Designing a minibinder for the NrdR ATP-cone domain

The target is the ATP-cone domain of NrdR, a transcriptional repressor from Synechococcus sp. The site is a mostly helical surface with hydrophobic side chains among charged and polar ones.

Target: ITVIKRDGCRELFNRTKVLHGLSRACDKTGLDAARLETVVENLELQLQQRTAKEVASSEIGELVLKELKQISEVAYIRFASVYRQFRGIDD

Starting 88-residue binder: SLTPVQKAAKKIAEKAMKKFKKKHKKKLNKLKKAVKAGDLEKAIEVLMQLMKLLGKNKDVRAYYLGALGLDETDFAYPLAKDIMMMIQ

The binder's helix 2 lies against target Y76, I77, S81 and R84, while its helix 4 meets target R24, D27, R78, V82 and F86. All structures and binding effects here are computer predictions, not measurements. Each trial modifies the working design, the best so far, and is compared with it.

Trial 1. I44→V with T73→Y gives a large predicted gain. The smaller valine keeps target Y76, I77 and A80 and trades R84 for S81. Where threonine only grazed target F86, the tyrosine ring rests against V82, F86 and D90, plausibly burying more surface. Either substitution could be responsible, and both enter the working design.

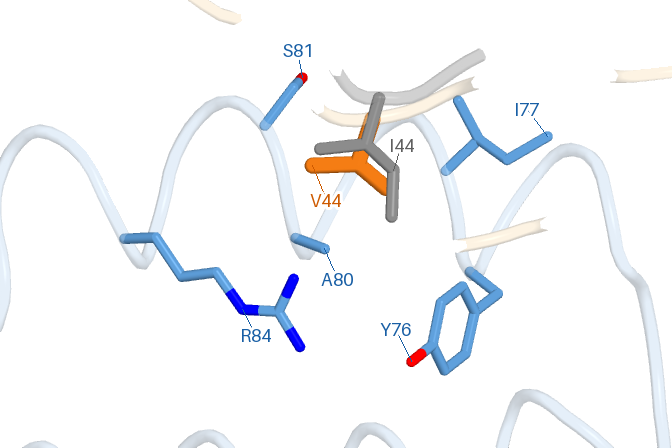
I44→V beside target Y76, I77, A80, S81 and R84, with the old side chain gray, the new orange and target residues blue. Throughout, dashed lines are the polar contacts of just the one model drawn; the text counts only contacts that most of the models share.

Trial 2. E72→P and P78→M leave predicted affinity about the same. Before and after, these positions only brush target F86 and R24, respectively, which may explain the indifference. Neither is kept.

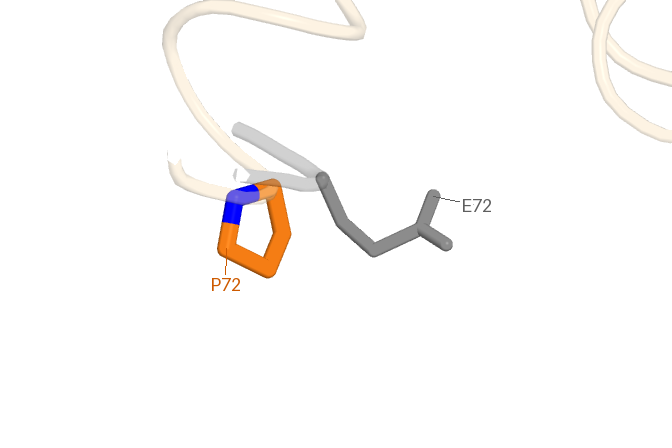
E72→P on the binder.

Trial 3. With E41→D, V44→I and Y73→I, computed binding drops sharply. The binder cannot be placed reliably, so its new contacts are unknown. The shorter aspartate may struggle to maintain E41's hydrogen bond to target Y76 and salt bridge to target R84.

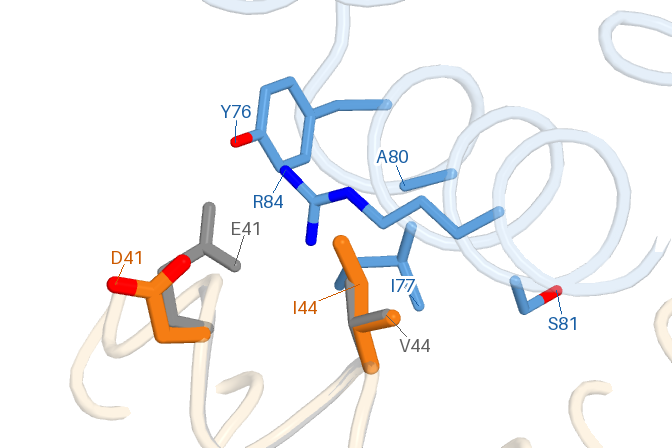
V44→I and E41→D, overlaid on the earlier pose near target Y76, I77 and R84.

Trial 4. A43→L, L47→I and Y77→R rank far lower, with no dependable binding geometry. Binder A43 and L47 both touched target I77, where extra bulk or branching may fit poorly. The new arginine could also repel target R24.

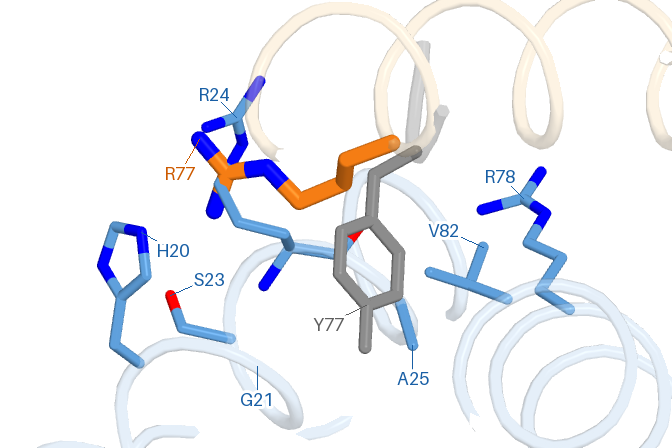
Y77→R, overlaid on the earlier pose near target G21, R24 and V82.

Trial 5. L40→H, V44→N and D74→E bring a large predicted loss and leave the binder's placement uncertain. Two hydrophobic side chains that covered target Y76 and I77 become polar, probably making that patch costlier to bury.

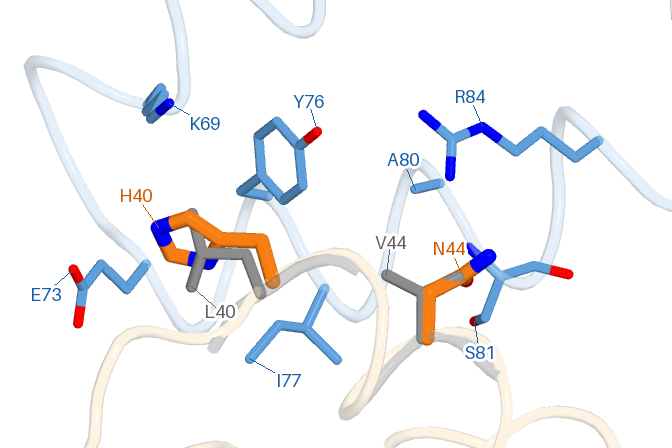
V44→N and L40→H, overlaid on the earlier pose near target E73, Y76 and I77.

Trial 6. After V44→I, Y73→I and Y77→F, predicted affinity decreases. Binder I44 reaches target R84, but binder E41 loses its hydrogen bond. Position 73 gives up target V82, F86 and D90 for I89, while the phenylalanine exchanges target G21 and R24 for F79. The new contacts apparently fail to compensate.

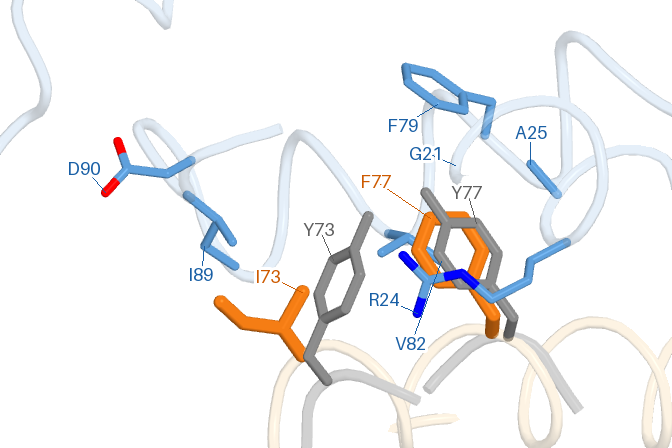
Y77→F and Y73→I with target R24, F79, V82 and I89.

Trial 7. D74→Q, A76→L and A80→H are expected to hurt badly. The leucine adds target Q85 and the histidine hydrogen-bonds to target R78. However, neutral glutamine loses aspartate's hydrogen bond to target H20 and salt bridge to target R24, which may outweigh those additions.

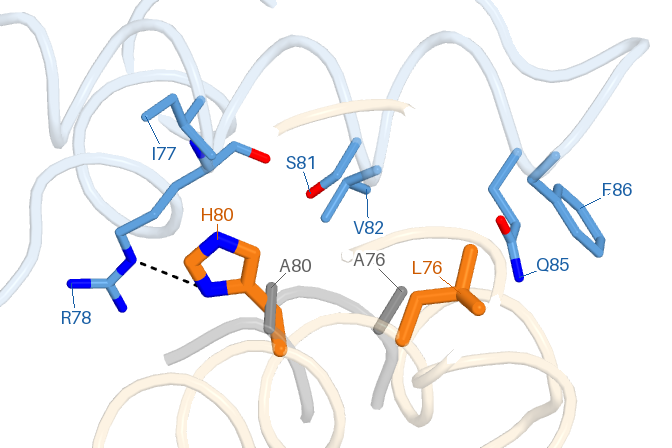
A76→L and A80→H with target R78, V82, Q85 and F86.

Trial 8. M51→G plus D74→T ranks lower. Glycine removes light contact with target S81, V82 and Q85 and may loosen the binder's helix. Threonine, lacking a charge, does not reproduce aspartate's bonds to target H20 and R24.

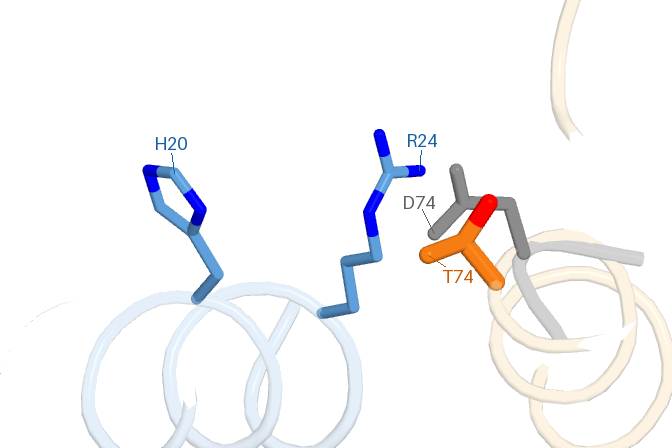
D74→T beside target H20 and R24.

Trial 9. V35→S and V44→Y send computed binding steeply down, and no reliable complex emerges. Tyrosine may be too large for valine's space against target A80 and S81, while serine removes a lightly touching hydrophobic neighbor of target I77.

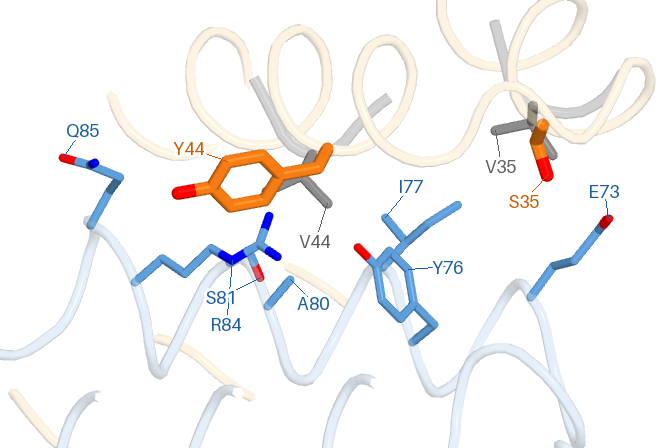
V44→Y and V35→S with target E73, I77, A80 and S81.

Trial 10. V44→I and Y73→I produce a large predicted loss. Position 44 trades target S81 for R84, position 73 retains only target F86, and binder E41 loses its hydrogen bond. The same pair costs less in trial 6, suggesting that Y77→F softens the damage there.

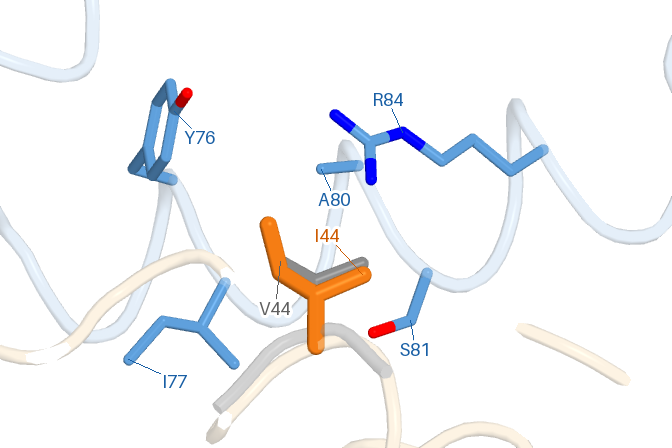
V44→I among target Y76, I77, A80, S81 and R84.

Trial 11. With D74→L, A76→K and K81→L, predicted affinity falls heavily and the binding mode is unresolved. Leucines cannot form the former salt bridges to target R24 and D27, and lysine brings a charge where alanine met hydrophobic target V82 and F86.

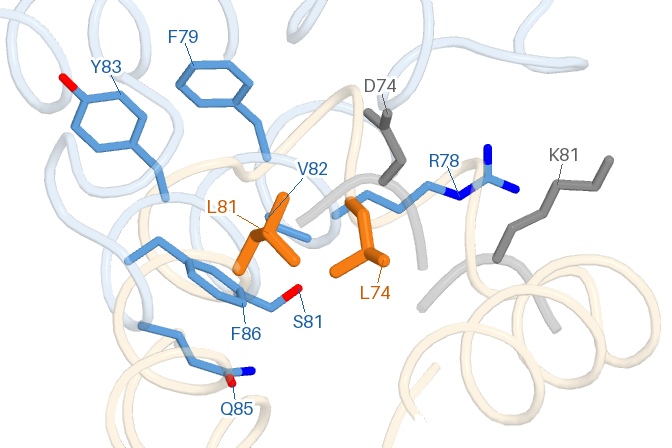
K81→L and D74→L, overlaid on the earlier pose with target R78, V82 and F86.

Trial 12. L47→G and M51→R are expected to hurt. Arginine turns a glancing contact into hydrogen bonds with target Q85 and the S81 backbone. Glycine, though, abandons leucine's packing against target I77 and S81, possibly the greater effect.

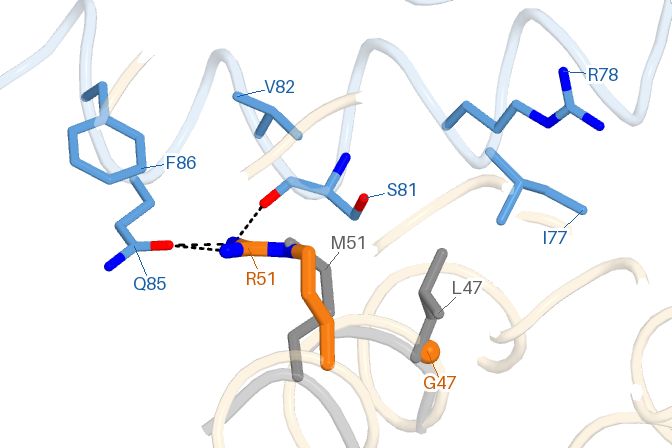
M51→R and L47→G with target I77, S81, V82 and Q85.

Trial 13. V44→K, D74→H and Y77→T rank much lower, without a trustworthy docked structure. Likely costs include a charged lysine facing hydrophobic target I77 and the removal of the acid that paired with target R24.

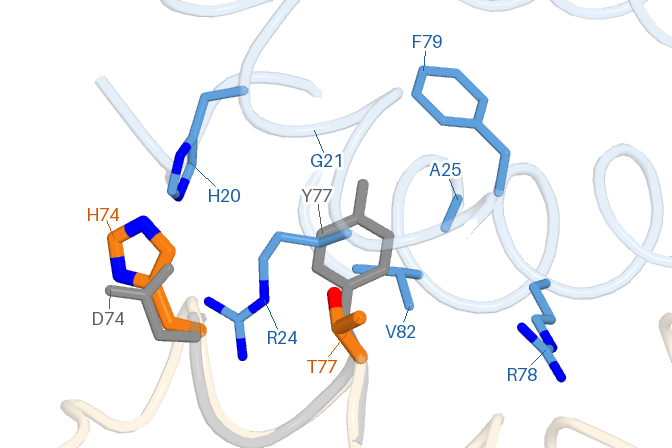
Y77→T and D74→H, overlaid on the earlier pose near target H20, R24 and V82.

Trial 14. E72→P, Y77→A and P78→M yield a predicted gain. Proline settles against target F86, and methionine makes no lasting contact. Alanine retains only target R24 of tyrosine's partners, while binder Y73 now reaches target G21. Since the other two substitutions are neutral together in trial 2, Y77→A makes the difference in this setting, perhaps by making room for Y73. All three join the working design.

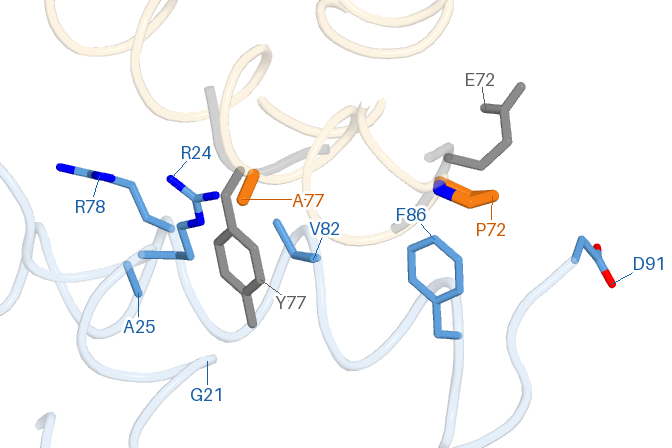
Y77→A and E72→P with target G21, R24, V82 and F86.

Trial 15. For M48→L, M51→G and D74→P, computed binding goes down sharply. Positions 48 and 51 both lose target S81. Proline touches target R24 but forfeits that salt bridge and the hydrogen bond to target H20, so both binder helices give up interactions.

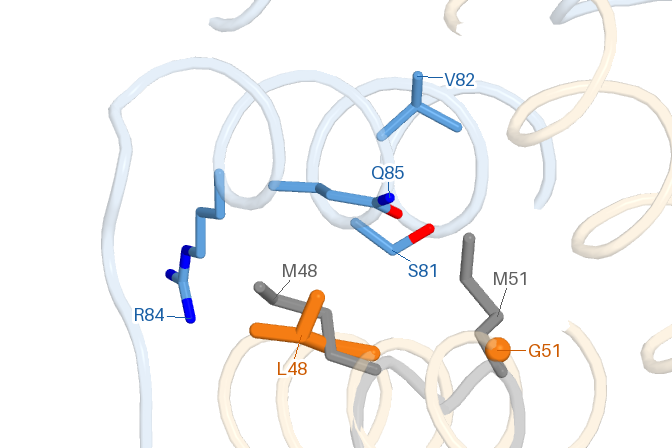
M48→L and M51→G near target S81, V82, R84 and Q85.

Trial 16. M51→E with K81→R ranks about level. Glutamate replaces methionine's packing with hydrogen bonds to target S81 and Q85. Arginine preserves lysine's salt bridge to target D27 and contact with R78, though it lies near positive target K28. These look like even exchanges, and the working design stays unchanged.

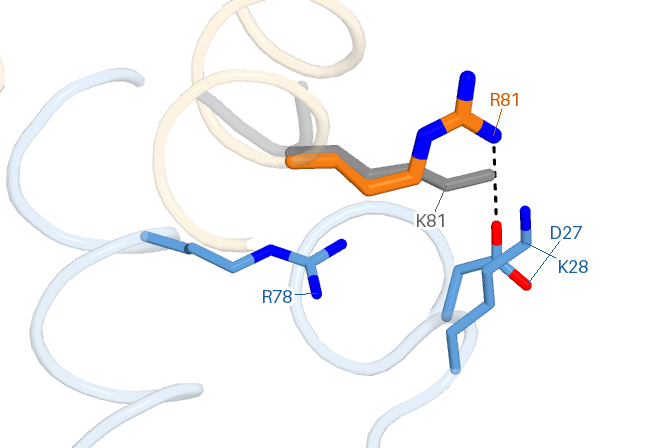
K81→R beside target D27, K28 and R78.

Trial 17. L40→G and A43→L cause a large predicted loss, leaving no convincing placement. Glycine deletes a side chain that spanned target K69, E73, Y76 and I77, and the new leucine may crowd that same I77.

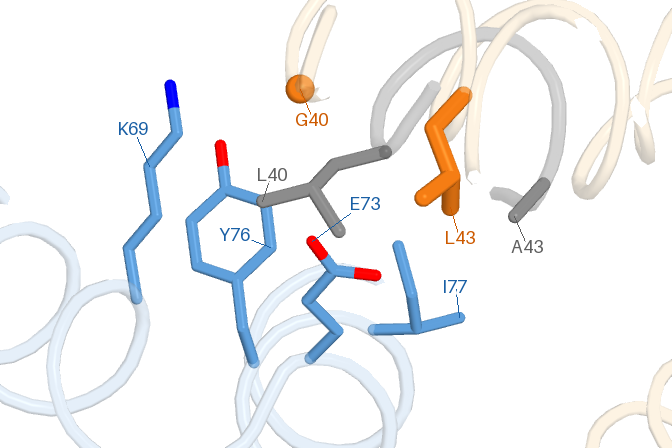
L40→G and A43→L with target K69, E73, Y76 and I77.

Trial 18. Following L40→P, L47→V and Y73→Q, predicted affinity decreases. Proline loses target K69 and I77, whereas valine keeps leucine's partners. Glutamine holds target F86 and hydrogen-bonds to the backbone of target D91, but lacks the ring's reach to target G21 and V82.

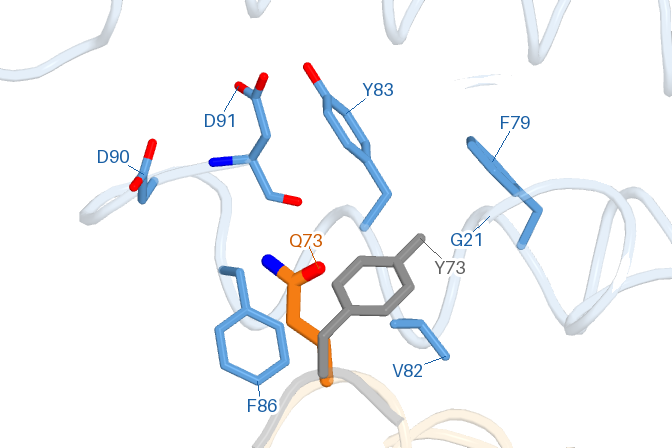
Y73→Q with target G21, V82, F86 and D91.

The best design comes from trial 14. It carries I44→V, E72→P, T73→Y, Y77→A and P78→M, ranks far above the start, and has a confidently predicted interface.

Final binder: SLTPVQKAAKKIAEKAMKKFKKKHKKKLNKLKKAVKAGDLEKAVEVLMQLMKLLGKNKDVRAYYLGALGLDPYDFAAMLAKDIMMMIQ

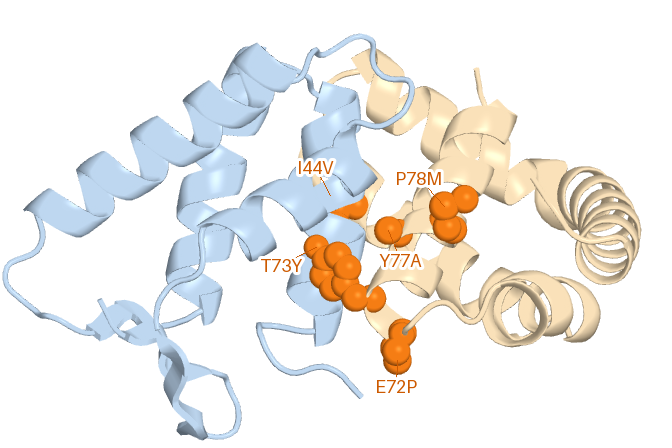
The final complex, with the target pale blue, the binder pale orange and side chains changed from the start as orange spheres.

On binder helix 2, the predictions favor closely fitted hydrophobic side chains around target I77: leucines at 40 and 47, alanine at 43 and valine at 44. Beside them, binder E41 bonds to target Y76 and R84. On helix 4, they favor an aromatic Y73 across target G21, V82 and F86, with small alanines at 76 and 77. Complementary charges flank that patch: aspartate at binder 74 for target H20 and R24, and lysine or arginine at binder 81 for target D27.

The predictions disfavor polar or oversized residues at 44, glycine replacing the packing leucines, and loss of the ring at 73 or the aspartate at 74. New hydrogen bonds do not rescue the variants that sacrifice these features. Because the substitutions come in groups, most of these preferences are inferred from recurring patterns.